User: What surface of the bacterial large ribosomal subunit protein bL21 does this nanobody cover?

Target: MSYAIIETGGKQYRVEVGRFYDVELLEAEPDSKLTIDKVLFANLDGDISIGQPIVDNASVEVTVLRHLKAKKVIVYKMRPKKKTRRKNGHRQPLSRIMVEAINLSGKAA

Starting nanobody: QVQLQESGGGLVQPGGSLRLSCAASGSISSIEGMGWYRQPPGKQREWVATILVSGTPLYADSVKGRFAISRDNAKNTVYLQMNDLKPEDTAVYYCNAESDDGDSWGQGTQVTVSS

Backbone model:
Amino acid sequence: MSYAIIETGGKQYRVEVGRFYDVELLEAEPDSKLTIDKVLFANLDGDISIGQPIVDNASVEVTVLRHLKAKKVIVYKMRPKKKTRRKNGHRQPLSRIMVEAINLSGKAA
Amino acid sequence: QVQLQESGGGLVQPGGSLRLSCAASGSISSIEGMGWYRQPPGKQREWVATILVSGTPLYADSVKGRFAISRDNAKNTVYLQMNDLKPEDTAVYYCNAESDDGDSWGQGTQVTVSS
């Protein structure tokens, strides 16, 4: 199985070619292609590359589908009465991407 | 849930062509893309092609220029035209639909490329 661990927006994602993921908002237009260079780990059909901290000459090519907001989280009471009234509903802005390729120097998936 | 039905597999000589079909039914309104994966003998399943809801086709490098994916929206059916087939294209081909609720898979159709 081929996959990579990428970093974007301060978060890490395990991605496989052909799959869709919701990541932190990207600065790209819908239907555009983008290359993610921050690859922390790659496994190309058993050929493992481990970043120190980033795998050299690795990239992940994606197509940005659209931008959306994350599902609203219901906050269960733990001790909210000491907080101010500045509690608002929050939905993180996200980008939906489709992974087209995982590239290493001399190899691609 | 989305239900998928593949057809069109078979035995073909190298250099030949096949066309796979995948009809979708059920809860199809949330589909973001439909496409094909394949599982070669003794190997893990690998992505082949996807057509996005926008109509944009995407291909794995190994099939670019040889395979063409298309969709008939009226029939909710996706086609994979496979040309210039090679022995390494031998696999079980699975239709896949990706939606907000996760993904759905067909049962697979065998494609065998042998002289």

Expert: It covers mostly strands, where the target's hydrophobic F20, L65 and M98 lie alongside the charged R19, R66, R96 and E100. Numbering runs sequentially along each chain, with no antibody scheme. All structures and binding outcomes here are computed estimates, and none has been measured.

User: What does T50M do in the binder's CDR2?

Expert: T50 packs against the target's F20 and M98. The mutation is predicted to weaken binding greatly, and the mutant has no reliable docked structure. Methionine may be too long for the space that threonine fills.

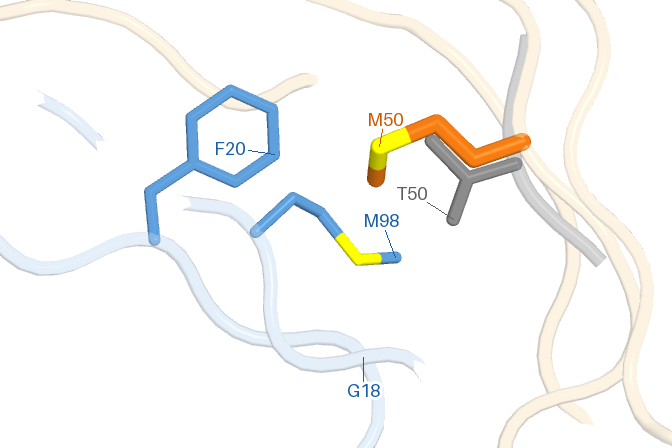
T50M near the target's G18, F20 and M98, with the old side chain gray, the new one orange and target residues blue. These views use one predicted model apiece and draw its polar contacts as dashes; the text counts only contacts that most of the models share.

User: What about G33R in CDR1 together with S54L in CDR2?

Expert: G33 grazes the target's F20, and S54 grazes its D31. The pair is predicted to weaken binding sharply, leaving the placement uncertain. Arginine might crowd F20 or be repelled by the target's R96, but either mutation could be responsible.

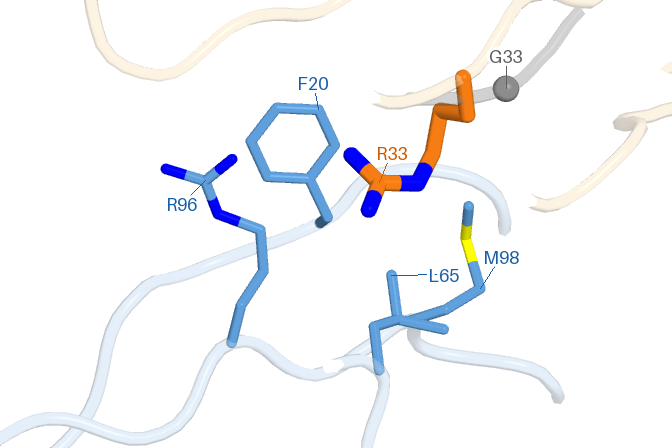
G33R with the target's F20, L65, R96 and M98.

User: And S54Y alone?

Expert: This replaces the serine at the edge of the target's D31 with an aromatic ring. It is predicted to weaken binding severely, and no dependable complex emerges. Even a light contact may occupy a spot with particular requirements.

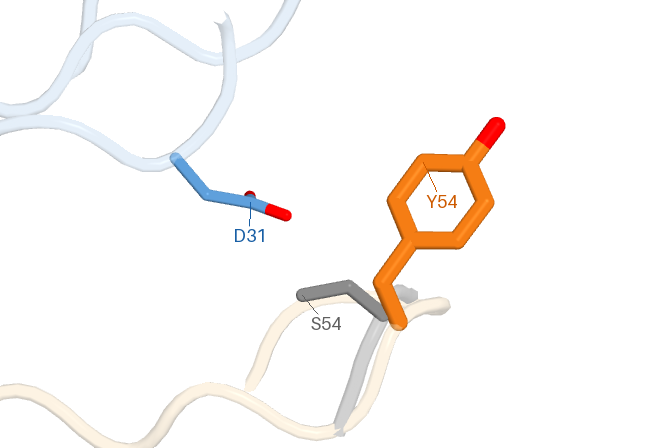
S54Y laid onto the parent's pose, beside the target's D31.

User: How does L52P fare?

Expert: L52, in CDR2, rests on the target's F20 and L65. Proline is predicted to weaken binding, with no trustworthy binding mode. It probably gives up leucine's hydrophobic reach, and its constrained backbone may distort the loop.

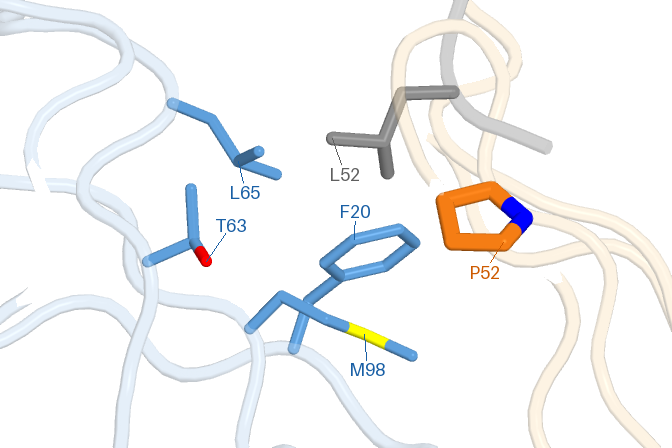
L52P with the target's F20, T63, L65 and M98.

User: What happens with S54A?

Expert: Alanine removes just the hydroxyl from the serine near the target's D31. This too is predicted to weaken binding greatly, without a settled pose. Bulk cannot explain it, so serine's small polar group probably matters, either for meeting the aspartate or for shaping the loop.

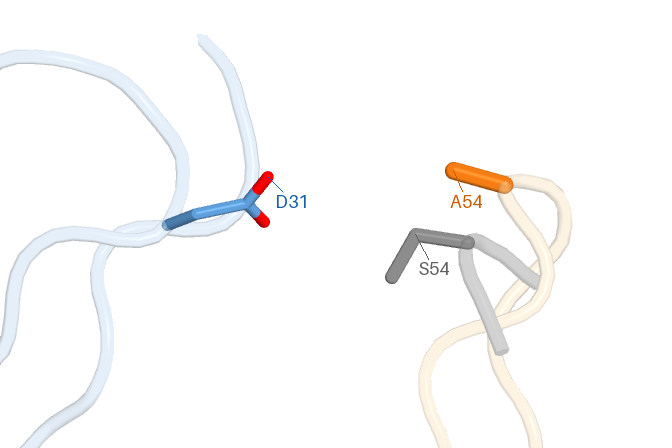
S54A beside the target's D31.

User: What about T56K, also in CDR2?

Expert: T56 makes only glancing contact with the target's D31. Lysine is predicted to strengthen binding, and this mutant becomes the parent sequence. K56 packs against D31 and hydrogen-bonds to its backbone. The longer side chain probably supplies the reach, and its positive charge may suit the acidic neighbor, though no salt bridge appears.

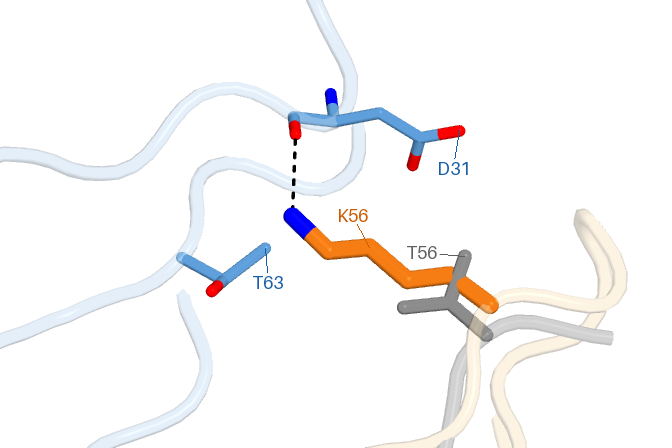
T56K with the target's D31 and T63.

User: How do E32Q and G33V behave together in CDR1?

Expert: E32 forms salt bridges with the target's R66 and R96 and packs on F20 and R96, while G33 brushes F20. Together the mutations are predicted to weaken binding drastically, and the docking becomes unreliable. Glutamine lacks the charge for those bridges and valine may crowd the backbone, but their effects cannot be separated.

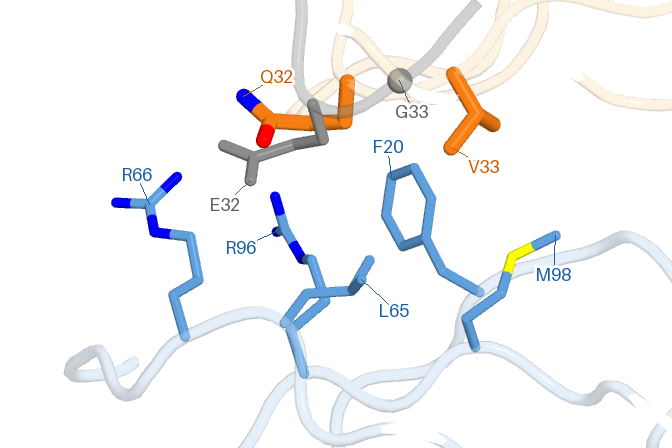
E32Q and G33V with the target's F20, L65, R66, R96 and M98.

User: And L58Y in CDR2?

Expert: In the starting complex, L58 lies against the target's M98 and E100. Tyrosine is predicted to weaken binding by a large margin, and no convincing arrangement results. Its rigid ring may fit poorly where leucine sits.

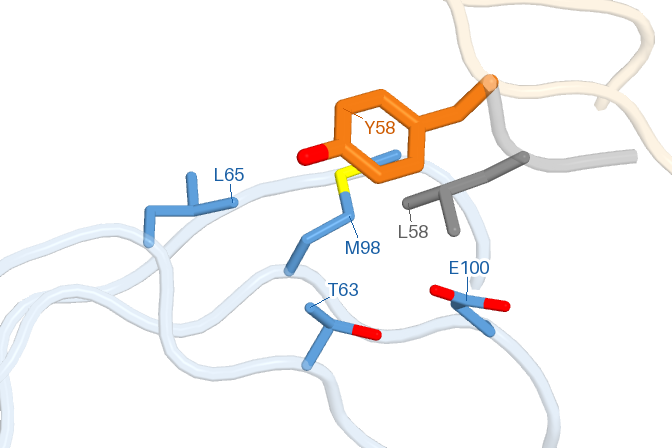
L58Y with the target's T63, L65, M98 and E100.

User: What does S54T combined with K56Y do?

Expert: In the parent sequence, S54 hydrogen-bonds to the target's D31, and K56 packs on that residue and bonds to its backbone. The combination is predicted to weaken binding greatly, leaving no credible pose. Threonine keeps a hydroxyl but adds a branch, and tyrosine discards lysine's flexible, charged tip. Either could disturb the grip on D31.

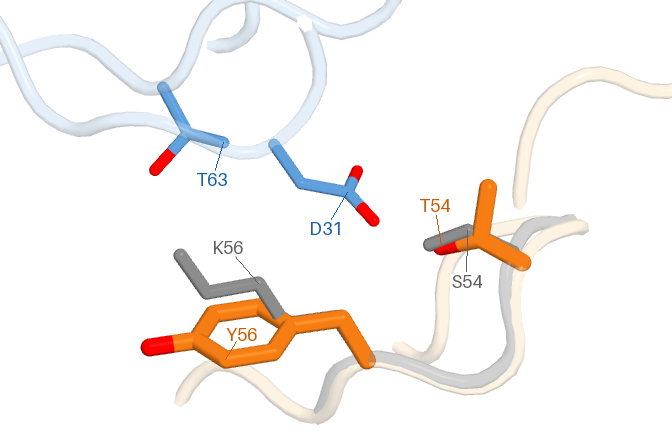
K56Y and S54T laid onto the parent's pose, near the target's D31 and T63.

User: What about E98H in the binder's CDR3?

Expert: E98 has a salt bridge to the target's R19 and packs on F20. Histidine is predicted to strengthen binding, so it joins K56 in the parent sequence. H98 keeps the F20 contact without the salt bridge, while the binder's E32 and T50 stop packing on F20. The contacts do not readily explain the gain, though a ring may suit that phenylalanine better than a carboxylate does.

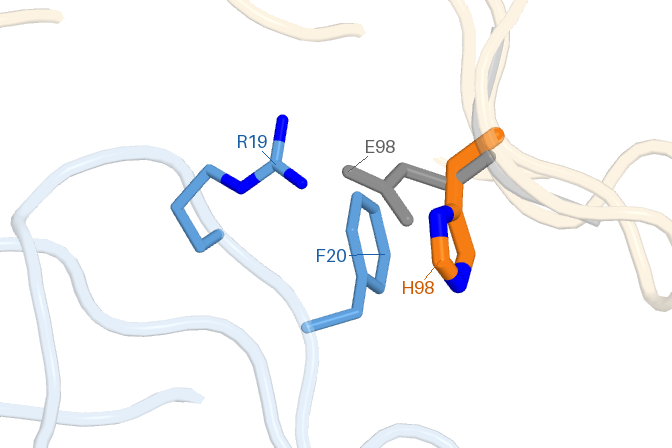
E98H with the target's R19 and F20.

User: And E32D with G33A?

Expert: E32 pairs with the target's R66 and R96 and packs on R96, while G33 still only skims F20. This mutant is predicted to strengthen binding, and both mutations enter the parent sequence. D32 keeps the salt bridges, A33 packs on F20, and the binder's D100 gains a bridge to R66. Meanwhile, the binder's T50 and L58 leave the target's M98, and L52 leaves F20. A shorter acid and an added methyl may seat CDR1 more snugly, but neither can be credited alone.

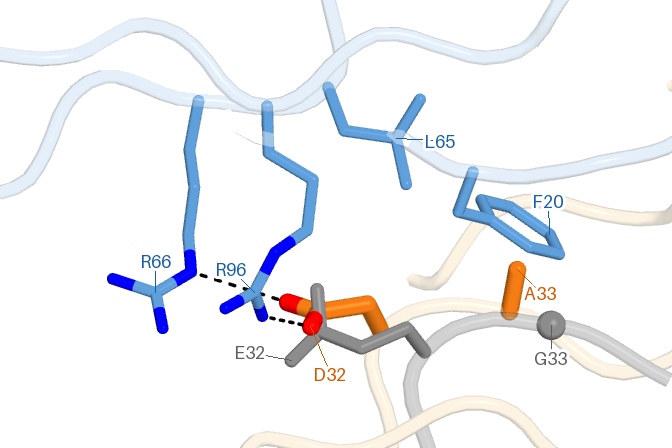
E32D and G33A with the target's F20, L65, R66 and R96.

User: What does V53R do in CDR2?

Expert: V53 has no consistent contact with the target. Predicted binding is essentially unchanged, so the parent sequence keeps valine. Arginine finds no lasting partner either, probably because it points into solvent.

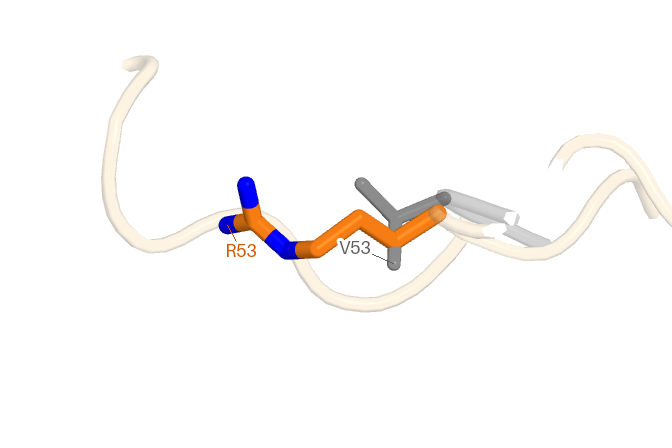
V53R, with no target residue close enough to be drawn.

User: How about S99D in CDR3?

Expert: S99 just brushes the target's R96. Aspartate is predicted to leave binding about the same and is not kept. It also only brushes R96, which suggests that an opposite charge nearby needs the right geometry to help.

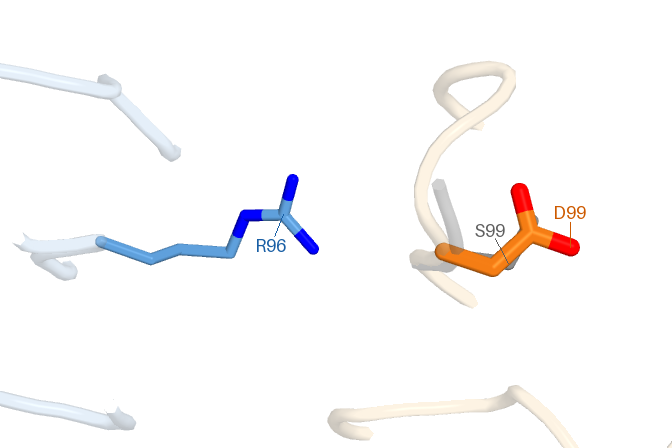
S99D beside the target's R96.

User: And S29A in CDR1 with D101Y in CDR3?

Expert: Neither original residue touches the target steadily. The pair makes no appreciable difference to predicted binding, and the parent sequence stands. Neither replacement makes steady contact, so both positions seem to lie outside the interface.

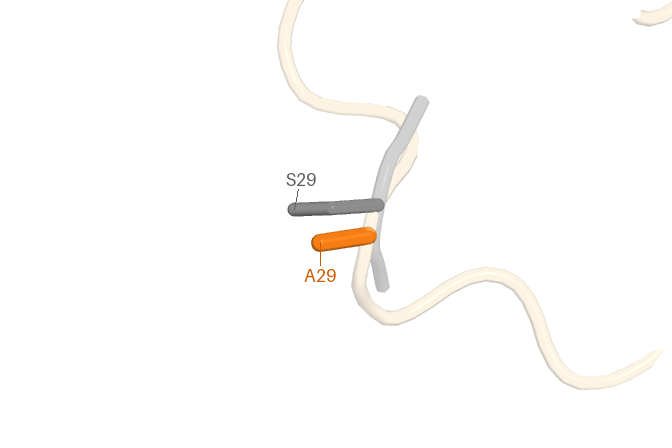
S29A, with no target residue near enough to be drawn.

User: What happens with H98V?

Expert: The binder's H98 now packs on both F20 and R96 of the target. Valine is predicted to weaken binding, so histidine stays. V98 retains F20 but loses R96, although the binder's D32 gains packing on R66. Histidine's flat ring probably spans the two target residues better than a short, branched side chain can.

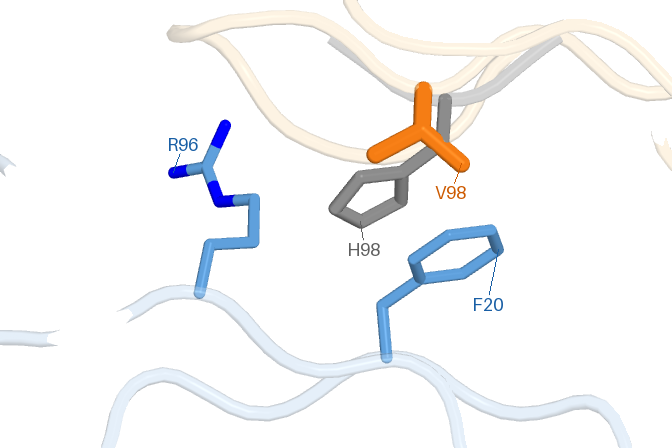
H98V with the target's F20 and R96.

User: What about L58Y in the current parent sequence?

Expert: Here L58 rests on the target's T63 and E100. The mutation is again predicted to weaken binding greatly and is dropped. Y58 keeps those contacts and, like the binder's T50, gains the target's M98. However, the binder's W47 loses the target's E100, and K56 loses its hydrogen bond to the D31 backbone. The ring appears to make room for itself at its neighbors' expense.

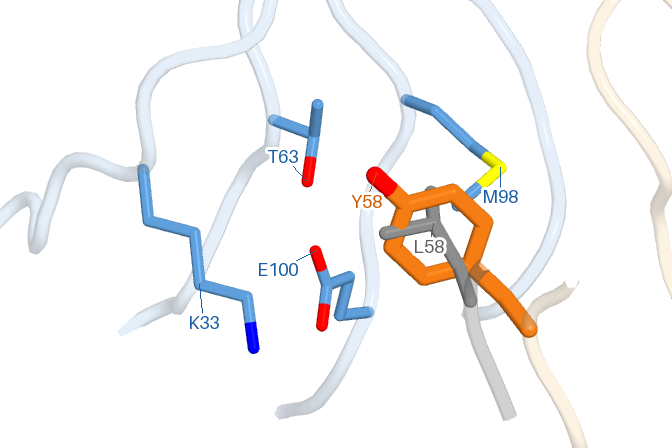
L58Y with the target's K33, T63, M98 and E100.

User: Which design comes out best, and what does this target want from a binder?

Expert: The best carries E32D, G33A, T56K and E98H. It has a confidently modelled interface and is predicted to bind far more strongly than the start.

Final nanobody: QVQLQESGGGLVQPGGSLRLSCAASGSISSIDAMGWYRQPPGKQREWVATILVSGKPLYADSVKGRFAISRDNAKNTVYLQMNDLKPEDTAVYYCNAHSDDGDSWGQGTQVTVSS

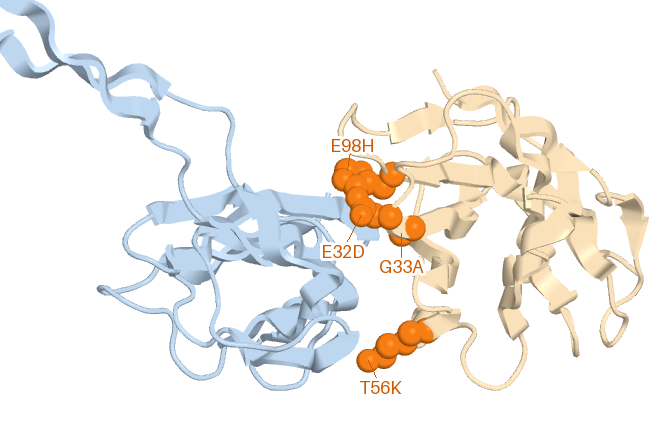
The whole final complex, with the target pale blue, the binder pale orange and the side chains that differ from the start as orange spheres.

The predictions favor well-placed acids facing the target's arginines: the binder's D32 and D100 against R66 and R96, and D103 against R19. The target's F20 is covered by the binder's small A33 and by H98, whose ring also reaches R96 and outperforms both glutamate and valine. At the target's D31, they favor serine at binder position 54 and lysine at 56.

The binder's L52 and L58 supply moderately sized hydrophobic groups against the target's L65, T63 and E100. In the framework, W47 covers the target's V17, G18, M98 and E100, and Y37 hydrogen-bonds to the G18 backbone, although neither binder position is varied here.

The predictions argue against methionine at binder position 50, proline at 52, tyrosine at 58 and replacing S54. Neutralizing position 32 or enlarging 33 beyond alanine also looks risky, though that evidence comes only from paired mutations. The changes tried at 29, 53, 99 and 101 offer little predicted benefit.